# Fitting an antibody to a helical patch of charges and rings

A single tryptophan sits among the lysines, histidines and tyrosines of a mostly helical site on our target, a carboxymuconolactone decarboxylase-like domain-containing protein from Pseudomonadota. The binder is an antibody Fv. Every structure and binding outcome here is computed, not measured.

Target sequence: MTTLNIHPKKHLPESIHYLYQVHQNILDLDLIARSLYHLVLLRASQINGCAFCVKMHIAEALADGEVQSRLDRLVVWRHCNDYTDQEKAAFAWVEALTTLHALTDYEPLRITLLKYFSEPQISALTLLIGMINLWNRIAISQH

Starting antibody: VH: QVQLVQSGAEVKKPGASVKVSCKAFGYPLEFYDVHWVRQAPGQGLEWVGWIDPYNGKTNYAQKFQGRVTMTRDTSISTAYMELSRLRSDDTAVYYCARDNGLGDALVIWGQGTMVTVSS VL: DIQMTQSPSSVSASVGDRVTIACRASESVGKSLNWYQQRPGKAPQLLIYAARFLYSGVPSRFSGSGSGTDFTLTINSLQPEDFATYYCQQYLSDTSTFGGGTKLEIK

Structure prediction before any mutation:
Amino acid sequence: MTTLNIHPKKHLPESIHYLYQVHQNILDLDLIARSLYHLVLLRASQINGCAFCVKMHIAEALADGEVQSRLDRLVVWRHCNDYTDQEKAAFAWVEALTTLHALTDYEPLRITLLKYFSEPQISALTLLIGMINLWNRIAISQH
Amino acid sequence: QVQLVQSGAEVKKPGASVKVSCKAFGYPLEFYDVHWVRQAPGQGLEWVGWIDPYNGKTNYAQKFQGRVTMTRDTSISTAYMELSRLRSDDTAVYYCARDNGLGDALVIWGQGTMVTVSS
Amino acid sequence: DIQMTQSPSSVSASVGDRVTIACRASESVGKSLNWYQQRPGKAPQLLIYAARFLYSGVPSRFSGSGSGTDFTLTINSLQPEDFATYYCQQYLSDTSTFGGGTKLEIK
């Protein structure tokens, strides 16, 4: 018996191409440090439960020089001292934009972000969080 | 940095089997599909099948159903293709190739493995 | 499996010429078509994916077009290094297929 899998990359290759180009464009702006980029993608992937994505982002972070202990403890970032206040501000933003609640007040989060990031950097971070949530859904749908 | 390295040339008799290996360097094997493509001397490219090394799922061209088996061992970053009940028209260079993760475009190719089937 | 037919099987052209190569699918593949170049004794190399997008590092003289069943690869100003065999590949179905190839020879 064959499990039915529907692959957006096979049926809508132009759409997938444009999504990848948007993702690459955000990276090319060089607004988000490479280390923070990997942790943001990993944290969103953990929240969304994408096993494939978690493994991939851990491997990519390690290849760029991240340390295993920081990857291991990311799920409990609030309760450890492994991260800067800048990183923690970004992780809070990842969580708020990945697990959406109708009553969330985003203004305190933006105020905290502005202590460490410029408005263009916050915009890039926001788009990146949207992109990883999209990629997580595509990957989960195919596995 | 990223490359696929295949096992060496094989000479086989009709009715035998051959198992070709494809070792991935510079990336984790399980993140990208591995395709197998063959080319008989002087002939065009022929798709044999693919394997998803993450979960081991395979798809084979109809022509090879029942004769080909694709496997992987992620602990040694290696994919395999085994072709059984060989006949002379299976003589070809066999390539492994990796897709780009976002489509089925084959962007990294192994060096090829010559398999010769003769009496 | 979806059958892919390439034409012509070979073409002779001069440096600077515009060359077109056709690929036809036995049933619609939408835009799920790639083009490859293979030089003698070498593994194939990707040129075009999703019918029309240039792969990284491919010269802009290459272009692809088409949708459904009919596809074209165009080389706008043929260079000596373009001397190769060209293959289309559909990947819409779970089983992929290549065209028979078009050998490009320089006069």

Antibody residues are marked HC (heavy chain) or LC (light chain), and unmarked residues belong to the target. Numbering runs sequentially along each chain.

## 1. HC positions 28 and 103

The first design changes HC proline 28 to asparagine and HC glycine 103 to leucine, and predicted binding is stronger. In CDR-H1, HC position 28 only grazes Ala59 with either side chain. In CDR-H3, HC Gly103 brushes Lys9, while the leucine finds no steady partner. These contacts do not explain the gain. Both replacements carry forward.

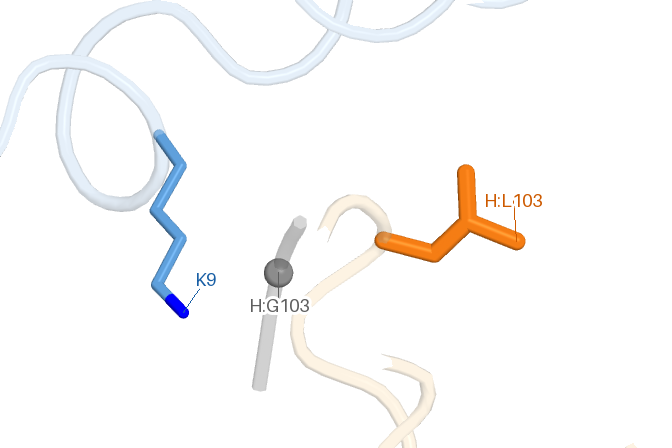
HC glycine 103 to leucine near Lys9, with the old residue in gray, the new one in orange and the target in blue. Dashes in these pictures mark polar contacts in a single prediction; the description keeps to bonds found in a majority of the models.

## 2. HC positions 31 and 54

With HC phenylalanine 31 to valine and HC tyrosine 54 to phenylalanine, computed binding goes down sharply. HC Phe31 lies against Phe52, Lys55, Met56 and Ala59, whereas valine reaches only Phe52 and Met56. In CDR-H2, the ring at HC position 54 moves from Phe52 to Lys55. Poorer coverage of this largely nonpolar helix face is a plausible cause, and neither replacement is kept.

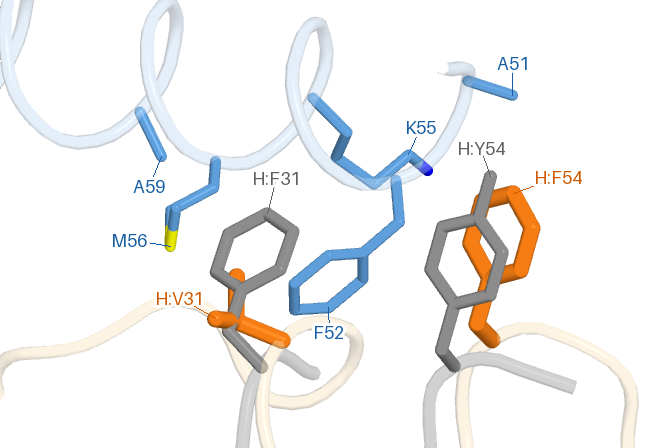
HC phenylalanine 31 to valine and HC tyrosine 54 to phenylalanine, with Phe52, Lys55, Met56 and Ala59.

## 3. LC positions 31 and 32

Next come LC lysine 31 to asparagine and LC serine 32 to leucine, both in CDR-L1. The predicted effect is strongly negative. In the best design so far, LC Lys31 forms a salt bridge with Glu14, and LC Ser32 hydrogen-bonds to the Lys10 backbone. Asparagine lacks the charge and leucine the hydroxyl, but the variant cannot be placed reliably, so its contacts are unknown. It is set aside.

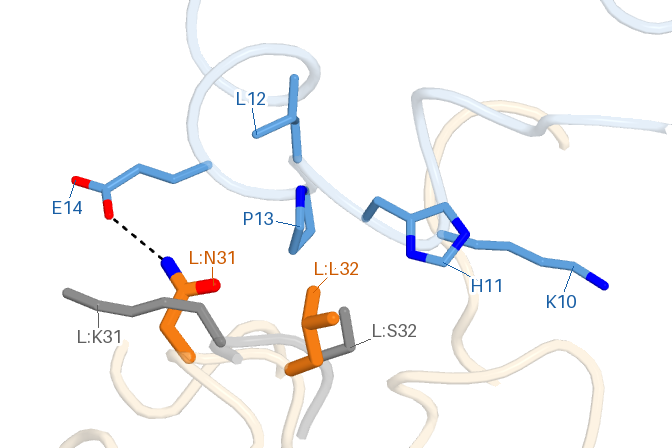
LC lysine 31 to asparagine and LC serine 32 to leucine, beside the stretch from Lys10 to Glu14.

## 4. LC positions 32 and 52

Pairing LC serine 32 to leucine with LC arginine 52 to glutamate makes predicted affinity fall steeply. LC Arg52, in CDR-L2, normally pairs with Glu14 and hydrogen-bonds to Tyr18. A glutamate there could repel Glu14, while the leucine again removes the hydroxyl that meets Lys10. Without a trustworthy model of the complex, this remains inference. Both replacements are dropped.

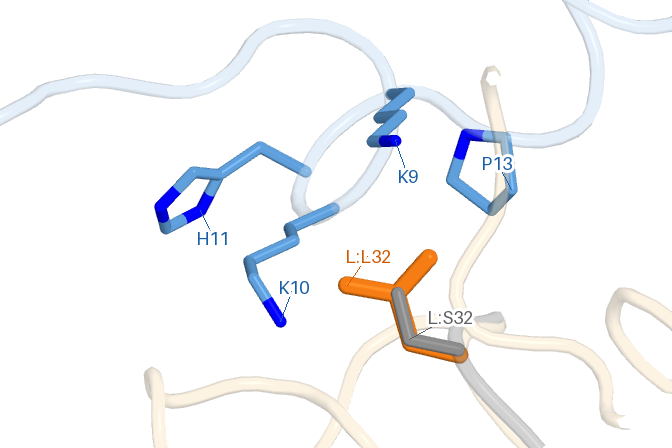
LC serine 32 to leucine near Lys9, Lys10, His11 and Pro13, with the variant overlaid on the earlier design's pose.

## 5. HC positions 30 and 104

Changing HC glutamate 30 to leucine and HC aspartate 104 to serine is computed to be unfavorable. HC Leu30 still rests on Lys55 but loses the salt bridge. HC Ser104 gives up a salt bridge to Lys10 and only skims Lys9. The target's lysines appear to prefer acidic partners, so both acids stay.

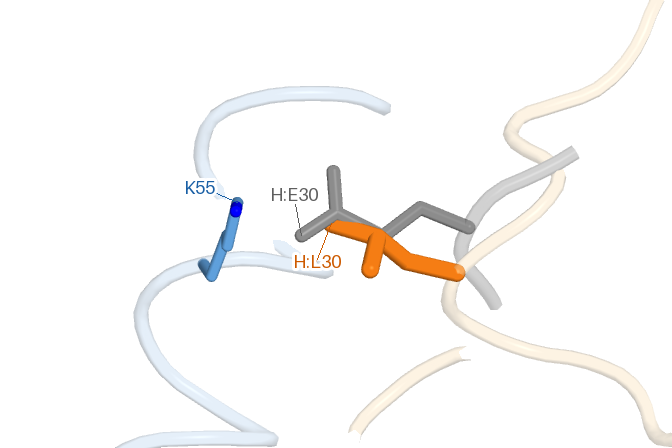
HC glutamate 30 to leucine beside Lys55.

## 6. HC position 31 and LC positions 31, 49 and 50

This design combines HC phenylalanine 31 to tyrosine, LC lysine 31 to isoleucine, LC tyrosine 49 to leucine and LC alanine 50 to valine. Predicted binding is much weaker, and none is retained. LC Tyr49, a framework residue, normally leans on and hydrogen-bonds to His17, while LC Ala50 sits against Pro13. Losing that hydrogen bond and the LC Lys31 salt bridge could be costly, but the new arrangement is too uncertain to assign blame.

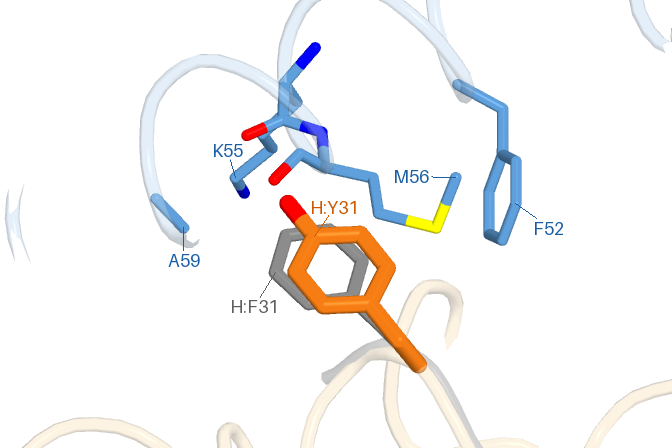
HC phenylalanine 31 to tyrosine, with Phe52, Lys55, Met56 and Ala59.

## 7. HC positions 101 and 102 and LC positions 52 and 53

Here the replacements are HC glycine 101 to serine, HC leucine 102 to isoleucine, LC arginine 52 to leucine and LC phenylalanine 53 to valine. Computed binding goes far down. Beforehand, the HC Gly101 backbone hydrogen-bonds to Lys9, HC Leu102 touches Tyr20 and Trp135, and LC Phe53 covers Glu14, His17 and Tyr18. No dependable structure emerges, though stripping a charge and a ring from CDR-L2 may contribute. The best design so far stands.

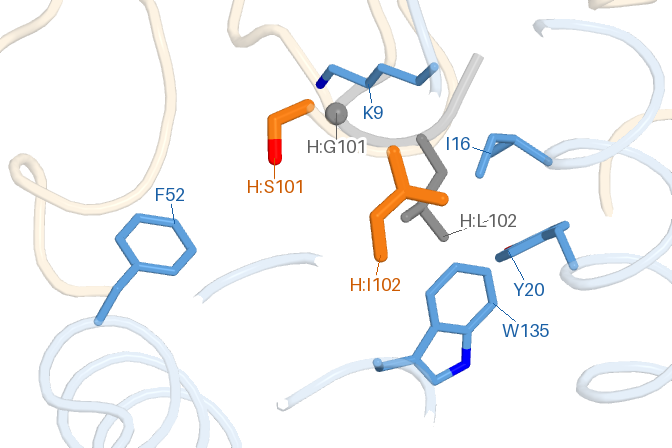
HC glycine 101 to serine and HC leucine 102 to isoleucine, near Lys9, Ile16, Tyr20 and Trp135.

## 8. LC positions 50 and 53

With LC alanine 50 to tryptophan and LC phenylalanine 53 to tyrosine, predicted affinity falls. The antibody shifts: LC Trp50 leaves Pro13 for His17 and Tyr18, and LC Tyr53 ends up at Gln21. HC Asp33 gains salt bridges to Lys9 and Lys10, but LC Lys31 loses Glu14. Tryptophan may be too bulky for the alanine's place. The pair is discarded.

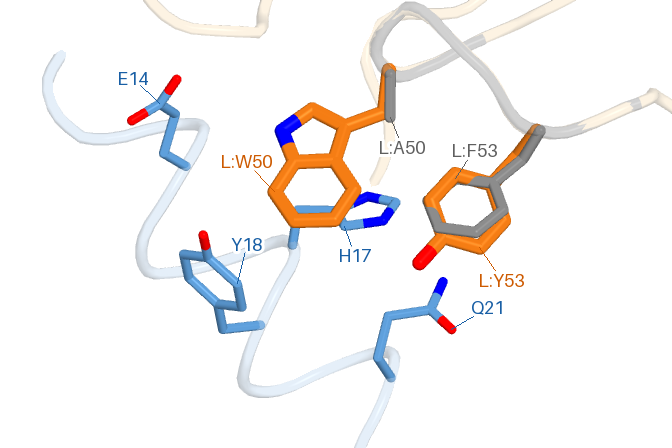
LC alanine 50 to tryptophan and LC phenylalanine 53 to tyrosine near Glu14, His17, Tyr18 and Gln21, with the old antibody overlaid on the new pose.

## 9. HC positions 33, 102 and 105 and LC position 91

This design changes HC aspartate 33 to glutamate, HC leucine 102 to threonine, HC alanine 105 to asparagine and LC tyrosine 91 to phenylalanine. The predicted effect is positive.

HC Asp33 has no steady contact in the best design so far, but the longer glutamate reaches Lys9, and HC Asp99 also gains a salt bridge there. In CDR-L3, LC Phe91 keeps its backbone hydrogen bond to Lys10 and adds packing against Lys10 and Pro13. HC Thr102 holds Tyr20 but loses Trp135, and HC position 105 has no steady partner either way. Better charge pairing and packing probably help, though no replacement is tested alone. All four carry forward.

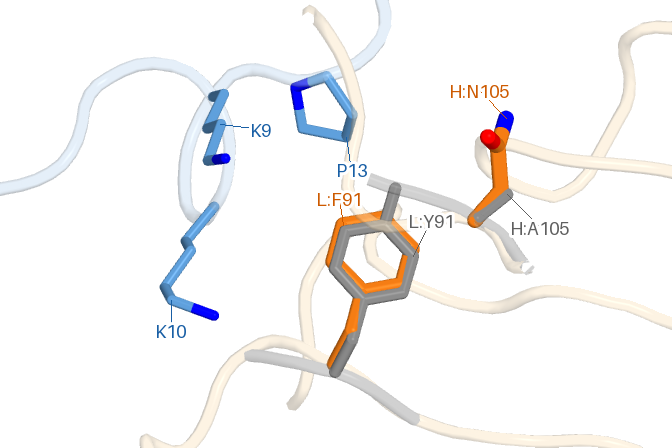
LC tyrosine 91 to phenylalanine and HC alanine 105 to asparagine, with Lys9, Lys10 and Pro13.

## 10. HC position 54 and LC position 53

Changing HC tyrosine 54 to serine and LC phenylalanine 53 to leucine is computed to be highly unfavorable. The serine keeps Phe52 but loses Lys55, and the leucine keeps Glu14 and His17 but loses Tyr18. CDR-H3 also sheds packing against Tyr20 and Pro13. Broad rings seem to span these helical surfaces better than smaller side chains, and both rings remain.

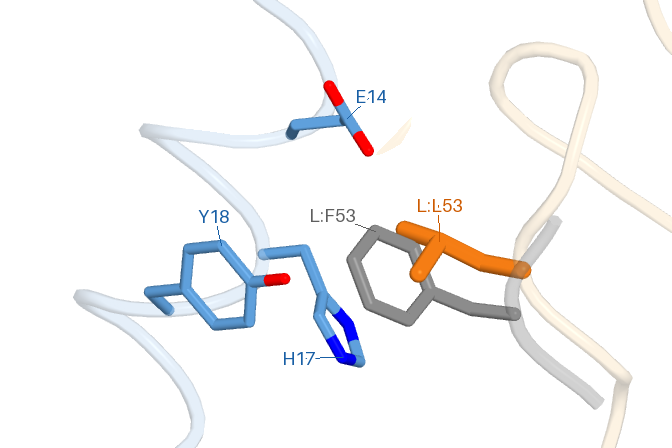
LC phenylalanine 53 to leucine, with Glu14, His17 and Tyr18.

## 11. HC positions 31 and 32

After HC phenylalanine 31 to tryptophan and HC tyrosine 32 to asparagine, predicted binding is weaker. Tryptophan meets the same residues as phenylalanine, and HC position 32 has no steady target contact before or after, so the local contacts offer no explanation. Elsewhere, HC Tyr54 slips off Lys55 and HC Leu103 off Pro13, which may reflect disturbed loops. Neither replacement is adopted.

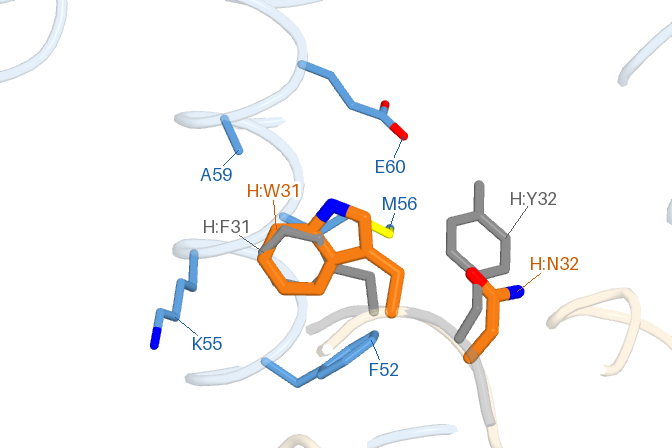
HC phenylalanine 31 to tryptophan and HC tyrosine 32 to asparagine, near Phe52, Lys55, Met56 and Ala59.

## 12. HC position 102 and LC position 30

HC threonine 102 to leucine, together with LC glycine 30 to asparagine, leaves computed binding about level. Leucine regains Trp135 alongside Tyr20, and neither residue at LC position 30 engages the target steadily. An extra contact does not guarantee a better prediction. The best design so far is unchanged.

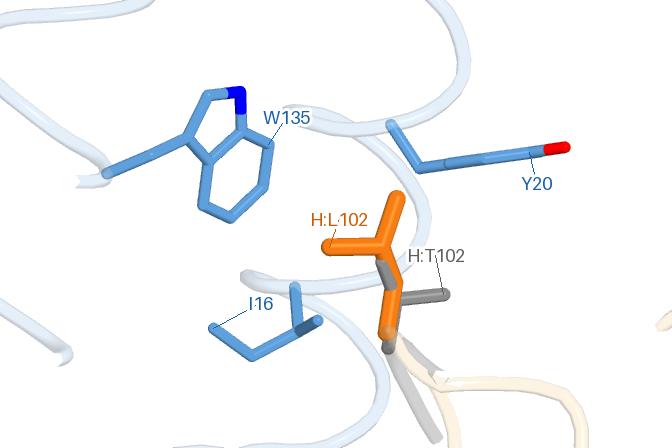
HC threonine 102 to leucine, with Ile16, Tyr20 and Trp135.

## 13. HC positions 100 and 104

With HC asparagine 100 to histidine and HC aspartate 104 to glutamate, predicted affinity rises. The histidine ring settles against Tyr20, where asparagine has no steady contact. HC Glu104 lies along Lys9 and Lys10, keeping the salt bridge to Lys9 but not to Lys10. Nearby, HC Gly101 regains its backbone hydrogen bond to Lys9 and HC Thr102 reaches Trp135. A closer CDR-H3 fit may outweigh losses elsewhere, including the LC Phe91 hydrogen bond. Both replacements carry forward.

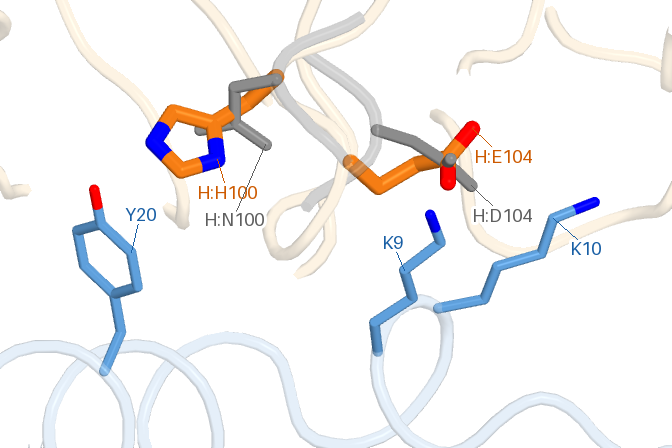
HC asparagine 100 to histidine and HC aspartate 104 to glutamate, with Lys9, Lys10 and Tyr20.

## 14. LC positions 32 and 49

For LC serine 32 to tryptophan and LC tyrosine 49 to threonine, the predicted effect is strongly negative. Tryptophan trades the hydrogen bond to the Lys10 backbone for contact with Pro13, and threonine scarcely reaches His17. CDR-L3 loses its packing against Lys10, His11 and Pro13, and new HC contacts apparently fail to compensate. The earlier residues stay.

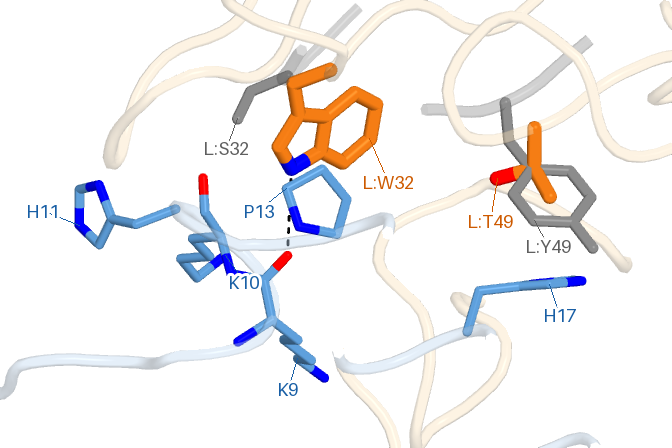
LC serine 32 to tryptophan and LC tyrosine 49 to threonine, near Lys10, His11, Pro13 and His17.

## 15. HC positions 30 and 102 and LC positions 52 and 91

This design makes four replacements: HC glutamate 30 to isoleucine, HC threonine 102 to leucine, LC arginine 52 to lysine and LC phenylalanine 91 to tyrosine. Computed binding goes down, and none is kept. HC Ile30 loses the salt bridge to Lys55, while LC Lys52 still pairs with Glu14 but misses the hydrogen bond to Tyr18. The other two positions keep their partners, making those polar losses the likelier cause.

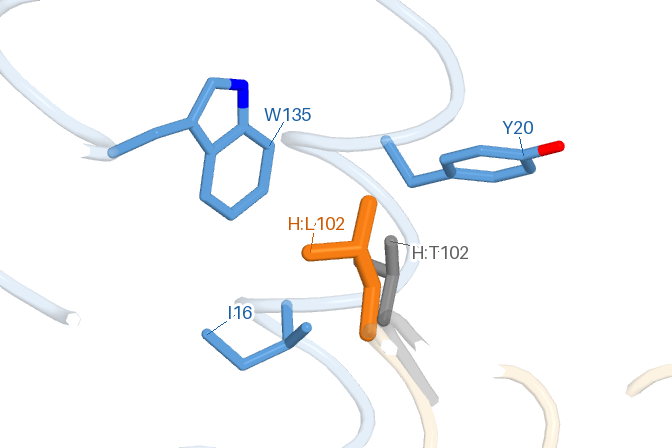
HC threonine 102 to leucine beside Ile16, Tyr20 and Trp135.

## What this target wants from a binder

Design 13 is the overall best, with far stronger predicted binding than the start and a confidently modelled interface. It carries HC Asn28, Glu33, His100, Thr102, Leu103, Glu104 and Asn105, plus LC Phe91.

Final antibody: VH: QVQLVQSGAEVKKPGASVKVSCKAFGYNLEFYEVHWVRQAPGQGLEWVGWIDPYNGKTNYAQKFQGRVTMTRDTSISTAYMELSRLRSDDTAVYYCARDHGTLENLVIWGQGTMVTVSS VL: DIQMTQSPSSVSASVGDRVTIACRASESVGKSLNWYQQRPGKAPQLLIYAARFLYSGVPSRFSGSGSGTDFTLTINSLQPEDFATYYCQQFLSDTSTFGGGTKLEIK

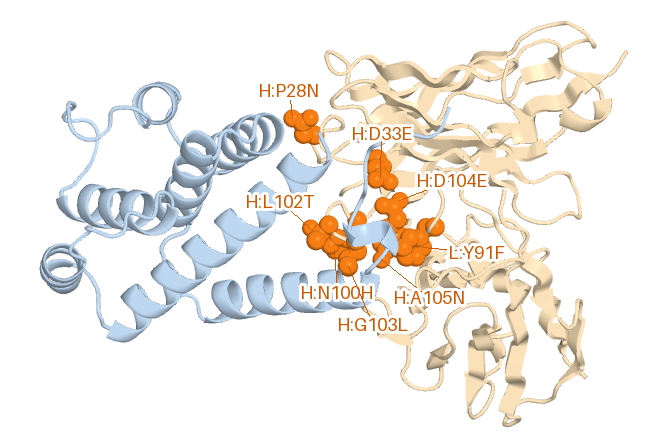
The whole final complex, with the target in pale blue, the antibody in pale orange and side chains that differ from the start as orange spheres.

Every design changes several residues, so preferences at single positions are inferences. The predictions favor matched charges: acids at HC positions 33, 99 and 104 around Lys9, HC Glu30 beside Lys55, and LC Lys31 and LC Arg52 facing Glu14. At HC positions 33 and 104, the longer glutamate appears in improved designs.

They also favor rings against the helices: HC Phe31 and HC Tyr54 at the Phe52 patch, HC His100 at Tyr20, LC Tyr49 and LC Phe53 around His17, and LC Phe91 at Lys10 and Pro13. HC position 102 seems to accept threonine or leucine, while LC Ser32 and LC Ala50 appear best left small.

The changes to avoid, on these predictions, are neutralizing or reversing the paired charges, shrinking the interface rings, and putting bulky side chains at LC positions 32 and 50.